The starting design is a nanobody directed at a ubiquitin-like domain-containing protein from Sclerotiniaceae, and it sits with all three CDR loops against a target helix and the strand beside it. The structures and outcomes described here are a model's predictions, plausible but never measured.

Target sequence: MRSSSRGPETPTPASRESKPEPGTGNDIGANSDKPKTIPIKVVDQQGTEITFKIKRNKPLQKIIDAYCSHKEIRDQKMVRFTFDGDRVQTNDTADSLEMDEEGRIDVFFEQQGGGLDN

Starting nanobody: DVQLQESGGGSVQAGGSLTLSCTASGLDVQFSLLGWYRQAPGKERELIATITFLGSTNYKDSVQGRFIITRDNTGDNTKSTVTLQMNRLKPEDTAVYYCNTYDIADKKHTWGQGTRVTVSS

Modelled complex:
Amino acid sequence: MRSSSRGPETPTPASRESKPEPGTGNDIGANSDKPKTIPIKVVDQQGTEITFKIKRNKPLQKIIDAYCSHKEIRDQKMVRFTFDGDRVQTNDTADSLEMDEEGRIDVFFEQQGGGLDN
Amino acid sequence: DVQLQESGGGSVQAGGSLTLSCTASGLDVQFSLLGWYRQAPGKERELIATITFLGSTNYKDSVQGRFIITRDNTGDNTKSTVTLQMNRLKPEDTAVYYCNTYDIADKKHTWGQGTRVTVSS
């Protein structure tokens, strides 16, 4: 009988700590230094979603600007974008906000929303 | 660096059609607004149509319904092709047409060299 659940018993919790060989090994190497791309969905108050793919080290402001362009929002002061309840700041990235394999940004329109072209 | 290659200009009789094409490379496709501007002799350059990565379009009133902008982002995230189909052309559409990319975050335009369109009465 397999008494021993032999496995090393100090399971690294969480996903295995960082990869052991950053300079070589797995998600690097020949593909060089490309930052990973993460899908981030932007969800409005009606539940409508638009998904953007962005590299984890790029400012999320790029998504905000593209979203506003697509929705014809001329004045960004009329909307707020939040991650986990906190406003996304100008230089935030998926990495700086520690997003996992995907992200979610919520969009809230200010009342009076007068800048929207309906 | 963003690079633009335009094609498709020429001469046509009033009522005719032309299709302009522009291949943009070296850009971040999801975050670039693509478009067409034109400049008639003695006039200021004017925006005539734009299209976002997601396909949302905007047109100058004088071309609405006659011009159709489309955008093909197939392939990698660094190239896009934008096309302007111009129907029912009028002599006042005579101009040099410029492909344009606009980096939404940096607010920076990159311009093509322009292609001439001449519409004869």

Numbering runs sequentially along each chain, without an antibody scheme. In CDR1, binder Q30 hydrogen-bonds to the backbone of target K53, while F31 nestles among target F52, K62, I63 and A66. In CDR2, L54 rests on target I50 and H70. In CDR3, I104 lies against target D65, A66 and S69, and A105 meets target K62. Each mutant is compared with the parent sequence, meaning the best design so far.

## Mutant 1

What do T52S and N58R do together in CDR2?

The mutant ranks better and becomes the parent sequence. Binder N58 only grazes target E72, whereas the longer, positive arginine forms a salt bridge with it, despite the like charge of target R74 nearby. Binder residue 52 goes from brushing target S69 and H70 to brushing H70 alone. The salt bridge is a plausible benefit, but neither mutation is tested separately.

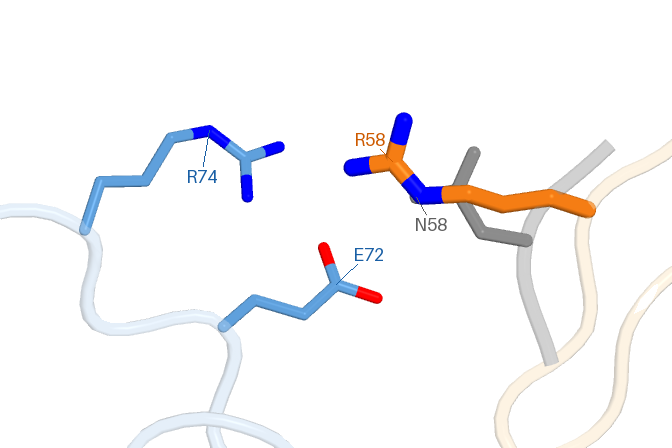
N58R beside target E72 and R74, with the old side chain gray, the new one orange and target residues blue. Dashes in these pictures mark polar contacts in a single prediction; the text follows the consensus of the predictions, so the two can differ.

## Mutant 2

How does I104Y, in CDR3, fare?

It ranks far worse and is dropped. Isoleucine fits against D65, A66 and S69 on the target helix, but with tyrosine the nanobody has no reliable predicted placement. The aromatic ring may not fit so close to the helix.

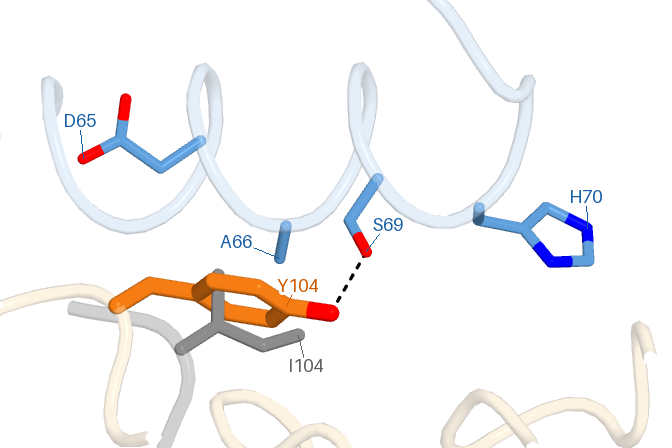
I104Y with target D65, A66, S69 and H70.

## Mutant 3

What follows from combining S32D in CDR1 with L54W in CDR2?

The pair ranks worse, so neither is kept. Binder residue 32 makes no lasting contact in either form. Leucine 54 here rests on target H70, while tryptophan also reaches I50, F52 and A66. CDR1 gains packing on target K53, I54 and K55, but binder Q30 loses hydrogen bonds to target T51 and H70, and binder F31 leaves target A66. The extra bulk may disturb CDR1, though the aspartate could also contribute.

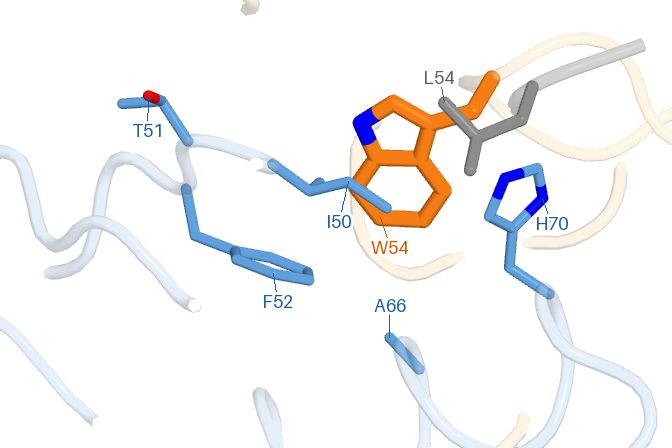
L54W with target I50, T51, F52, A66 and H70.

## Mutant 4

What is the effect of S32R alone?

The result ranks far worse, and serine stays. Binder S32 has no stable contact with the target, yet arginine leaves the model unable to place the nanobody confidently. The contacts do not explain why.

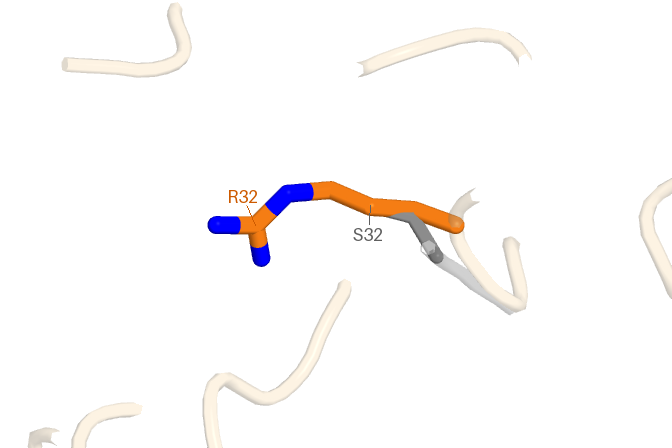
S32R laid onto the parent sequence's pose, with no target residue close enough to draw.

## Mutant 5

How does the neighboring CDR1 mutation L33H compare?

It ranks better and is carried forward. Leucine has no steady partner, whereas histidine packs against target S69 and hydrogen-bonds to it. A polar ring seems to suit this serine's hydroxyl well enough to outweigh the loss of binder A105's packing on target K62.

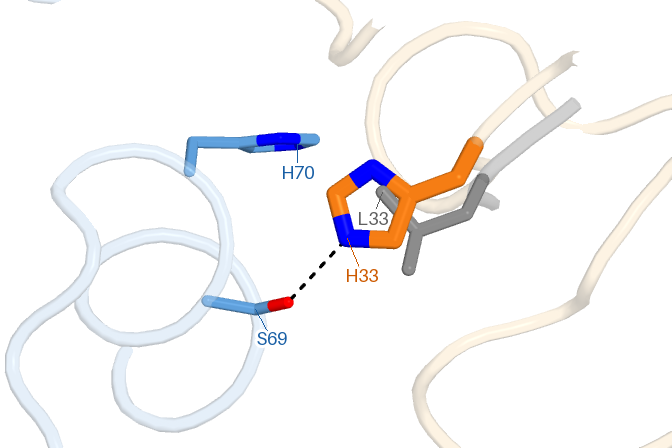
L33H with target S69 and H70.

## Mutant 6

What happens with F31L in CDR1?

Leucine ranks worse, so phenylalanine remains. The smaller side chain keeps target F52 and K62 but no longer reaches I63 and A66, which suggests that the ring better fills the space between strand and helix. Elsewhere, binder D28 and R58 lose their salt bridges to target K62 and E72, respectively, while that lysine gains packing from binder A105 and a salt bridge from binder D106.

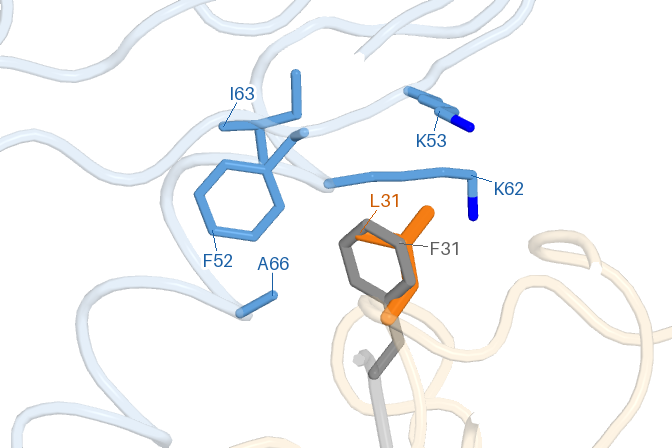
F31L with target F52, K53, K62, I63 and A66.

## Mutant 7

Where does F53W in CDR2, paired with I104T in CDR3, rank?

It ranks far worse, and both mutations are discarded. In the parent sequence, binder F53 leans on target H70 and I104 on the same helix; the mutant finds no dependable pose. Either the larger ring or the smaller, more polar threonine could be responsible.

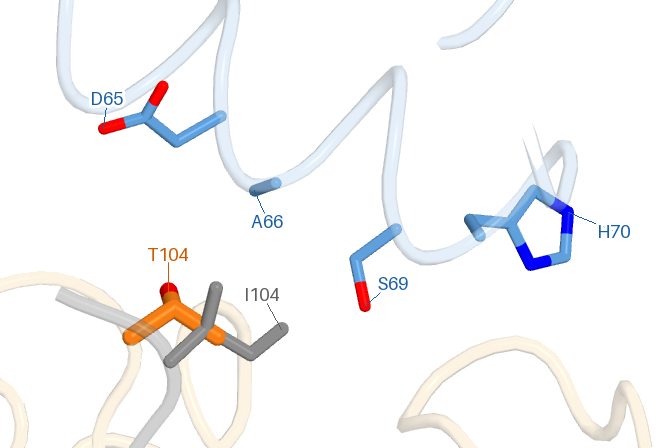
I104T with target D65, A66, S69 and H70.

## Mutant 8

What does Q30Y do in CDR1?

This mutant ranks far worse and is set aside. Glutamine hydrogen-bonds to the backbone of target T51 and K53, packs against target F52, and bonds through its own backbone to target H70. With tyrosine the nanobody shifts, and the residue merely skims target F52 and A66. The strand's backbone probably favors an amide, with its separate hydrogen-bond donor and acceptor.

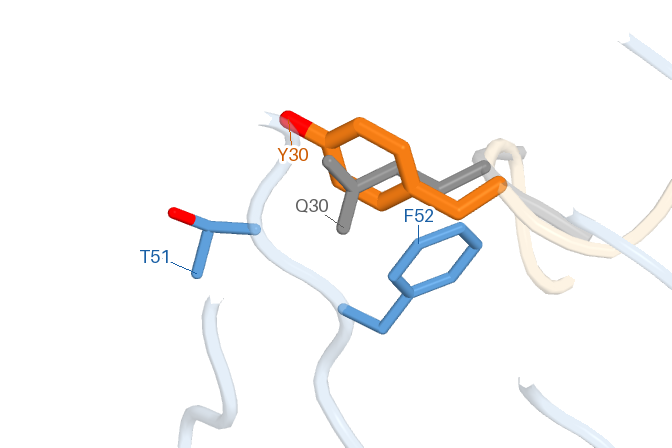
Q30Y with target T51 and F52, the old binder laid onto the new pose.

## Mutant 9

How do L54S and I104T fare together?

They rank far worse, leaving the parent sequence unchanged. Binder L54 covers target I50, H70 and K71, and I104 covers target D65, A66 and S69. With small polar residues at both sites, no trustworthy pose emerges. Lost hydrophobic packing is a likely cause, though each mutation's share is unknown.

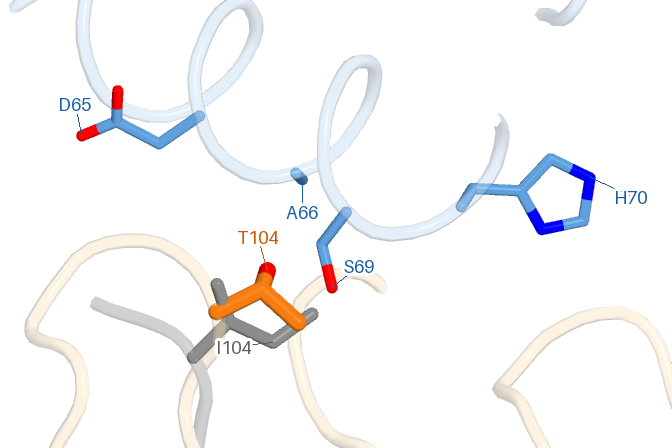
I104T beside target D65, A66, S69 and H70.

## Mutant 10

What about L54Q on its own?

Glutamine ranks worse and is not retained. Of leucine's target partners, I50, H70 and K71, it keeps only H70, and binder H33 also stops packing on target S69. A polar amide appears less suited than leucine to the nonpolar surface around target I50.

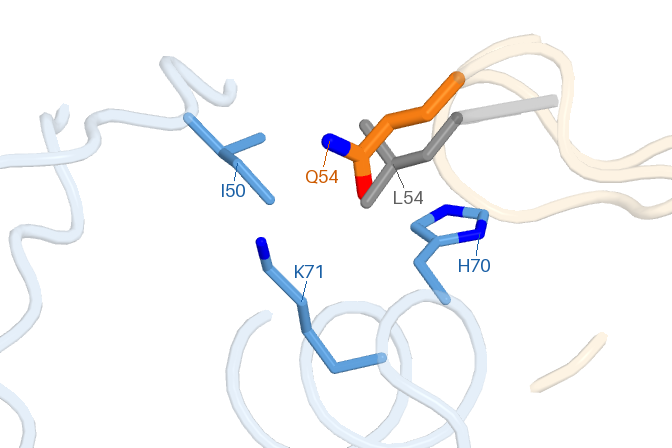
L54Q with target I50, H70 and K71.

## Mutant 11

How does the design respond to I104L?

It ranks far worse, so isoleucine stays. The packing against target D65, A66 and S69 gives way to an uncertain placement of the whole nanobody. Because the two residues match in size and are both hydrophobic, isoleucine's branch close to the backbone probably matters, either for the fit or for the loop's shape.

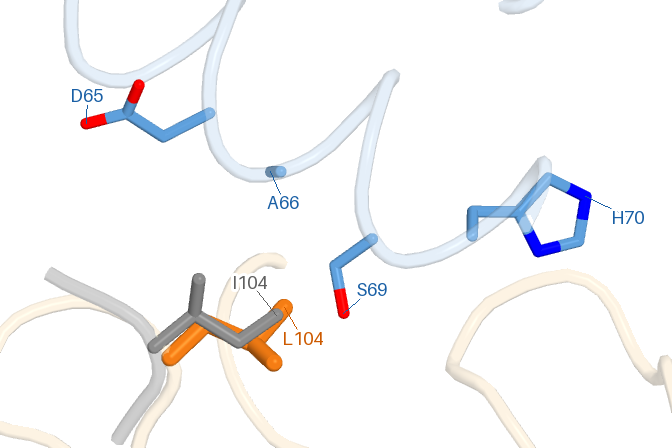
I104L with target D65, A66, S69 and H70.

## Mutant 12

What comes of F53P in CDR2?

Proline ranks far worse and is dropped. Binder F53 lies against target H70, and the mutant cannot be positioned with confidence. Proline both removes the aromatic ring and constrains the backbone, so lost packing and a distorted loop are each possible reasons.

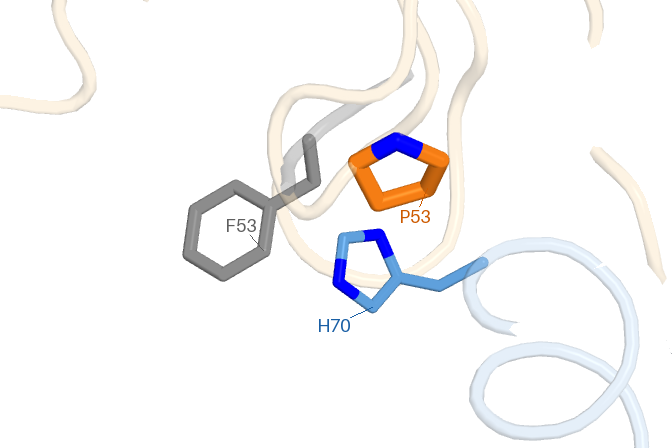
F53P with target H70.

## Mutant 13

Where does A105I, in CDR3, leave the design?

The mutant ranks worse, and the parent sequence stands. Alanine hardly reaches target K62, while isoleucine packs on both K62 and D65. However, the nanobody shifts: binder D28 loses its salt bridge to target K62, Q30 its hydrogen bond to target T51, and H33 its packing on target S69. These losses may outweigh the gains, which also include Q30 packing on target K53.

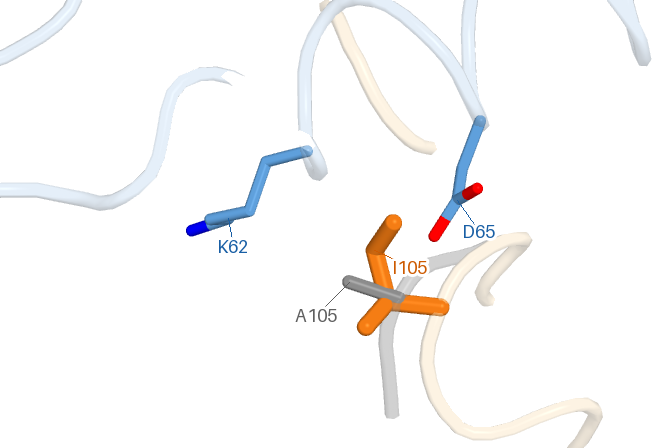
A105I with target K62 and D65.

## Mutant 14

What is the outcome of I104W?

Tryptophan ranks far worse and is discarded. Where isoleucine sits against target D65, A66 and S69, the large ring yields no convincing pose. Together with the tyrosine and leucine results, this points to a strict shape requirement.

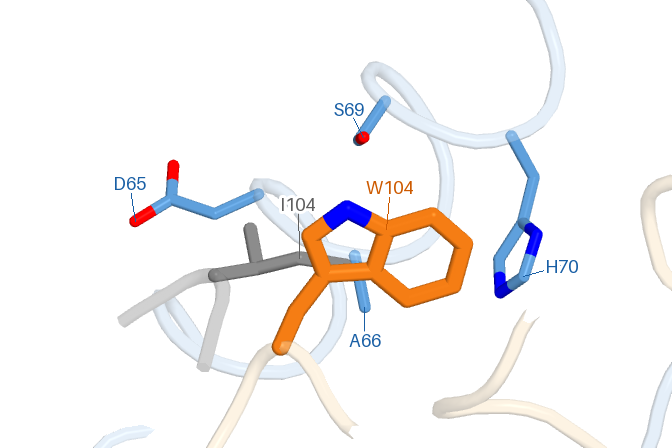
I104W with target D65, A66, S69 and H70.

## Mutant 15

How does the CDR2 pair L54V and R58W compare?

It ranks worse, and neither mutation is kept. Valine retains target I50 and H70 but lets go of K71, and tryptophan replaces arginine's salt bridge to target E72 with no stable contact. As the pose moves, binder S56 loses its hydrogen bond to target E72, and binder I104 comes off target D65. Either mutation could account for the decline.

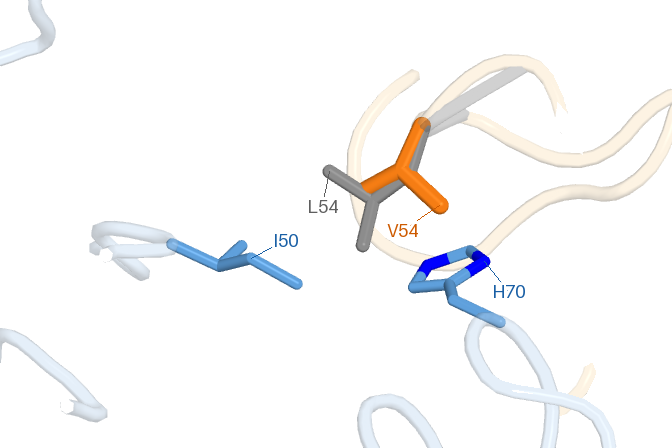
L54V with target I50 and H70, the old binder laid onto the new pose.

## Mutant 16

What does A105W do in CDR3?

It ranks better and joins the parent sequence. Alanine's glancing touch on target K62 becomes packing across Q61, K62 and D65. As with A105I, the pose shifts, costing binder D28 its salt bridge to target K62 and Q30 its bond to target T51. This time binder H33 keeps its packing, and the broad ring covers more of the helix, which may explain the difference.

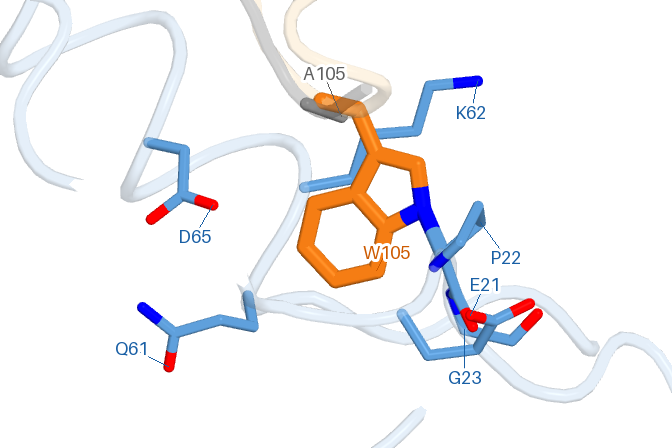
A105W with target Q61, K62, D65 and E21 to G23, the old binder laid onto the new pose.

## Mutant 17

How does S52N, in CDR2, fare?

Asparagine ranks better and is kept. Binder S52 by now packs against target H70; asparagine preserves that contact and adds a hydrogen bond to the histidine's backbone. Its longer reach probably makes the bond possible.

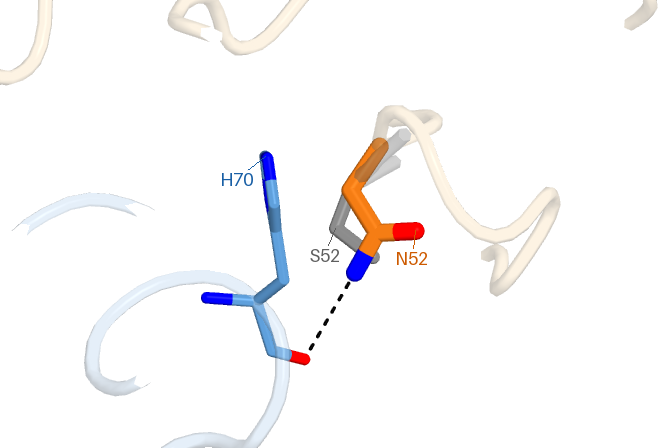
S52N with target H70.

## The resulting design

The best design carries L33H, T52N (by way of serine), N58R and A105W. It ranks far better than the start, and its interface is predicted with confidence.

Final nanobody: DVQLQESGGGSVQAGGSLTLSCTASGLDVQFSHLGWYRQAPGKERELIATINFLGSTRYKDSVQGRFIITRDNTGDNTKSTVTLQMNRLKPEDTAVYYCNTYDIWDKKHTWGQGTRVTVSS

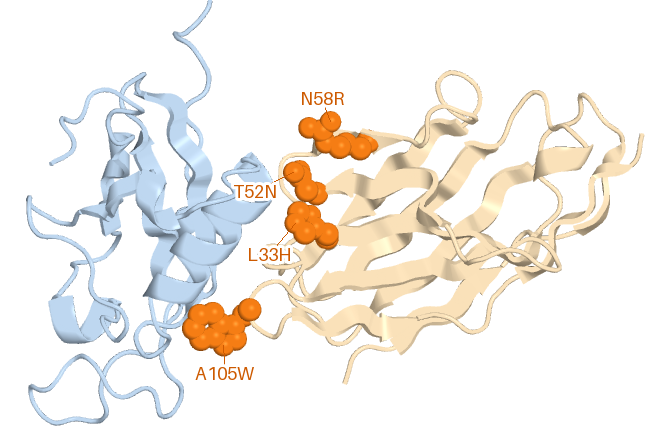
The final complex, with the target pale blue, the binder pale orange and side chains that differ from the start as orange spheres.

## What this target wants

The predictions favor a closely fitted hydrophobic core. Binder F31 spans the target's strand and helix, F53 rests on target H70, L54 covers target I50, H70 and K71, and I104 fits against target D65, A66 and S69. A broad aromatic at binder position 105 extends this packing over target P59, Q61, K62 and D65.

Around that core, they favor polar side chains with specific partners: amides at binder positions 30 and 52 for the backbones of target K53 and H70, histidine at 33 for target S69, and probably arginine at 58 for target E72.

They disfavor replacing binder I104, even with leucine, as well as shrinking F31 or making L54 polar. Tyrosine at binder position 30, arginine at 32 and proline at 53 all rank far worse. Added packing is not enough by itself, since a mutation such as A105I gains contacts locally, loses others elsewhere and ranks worse.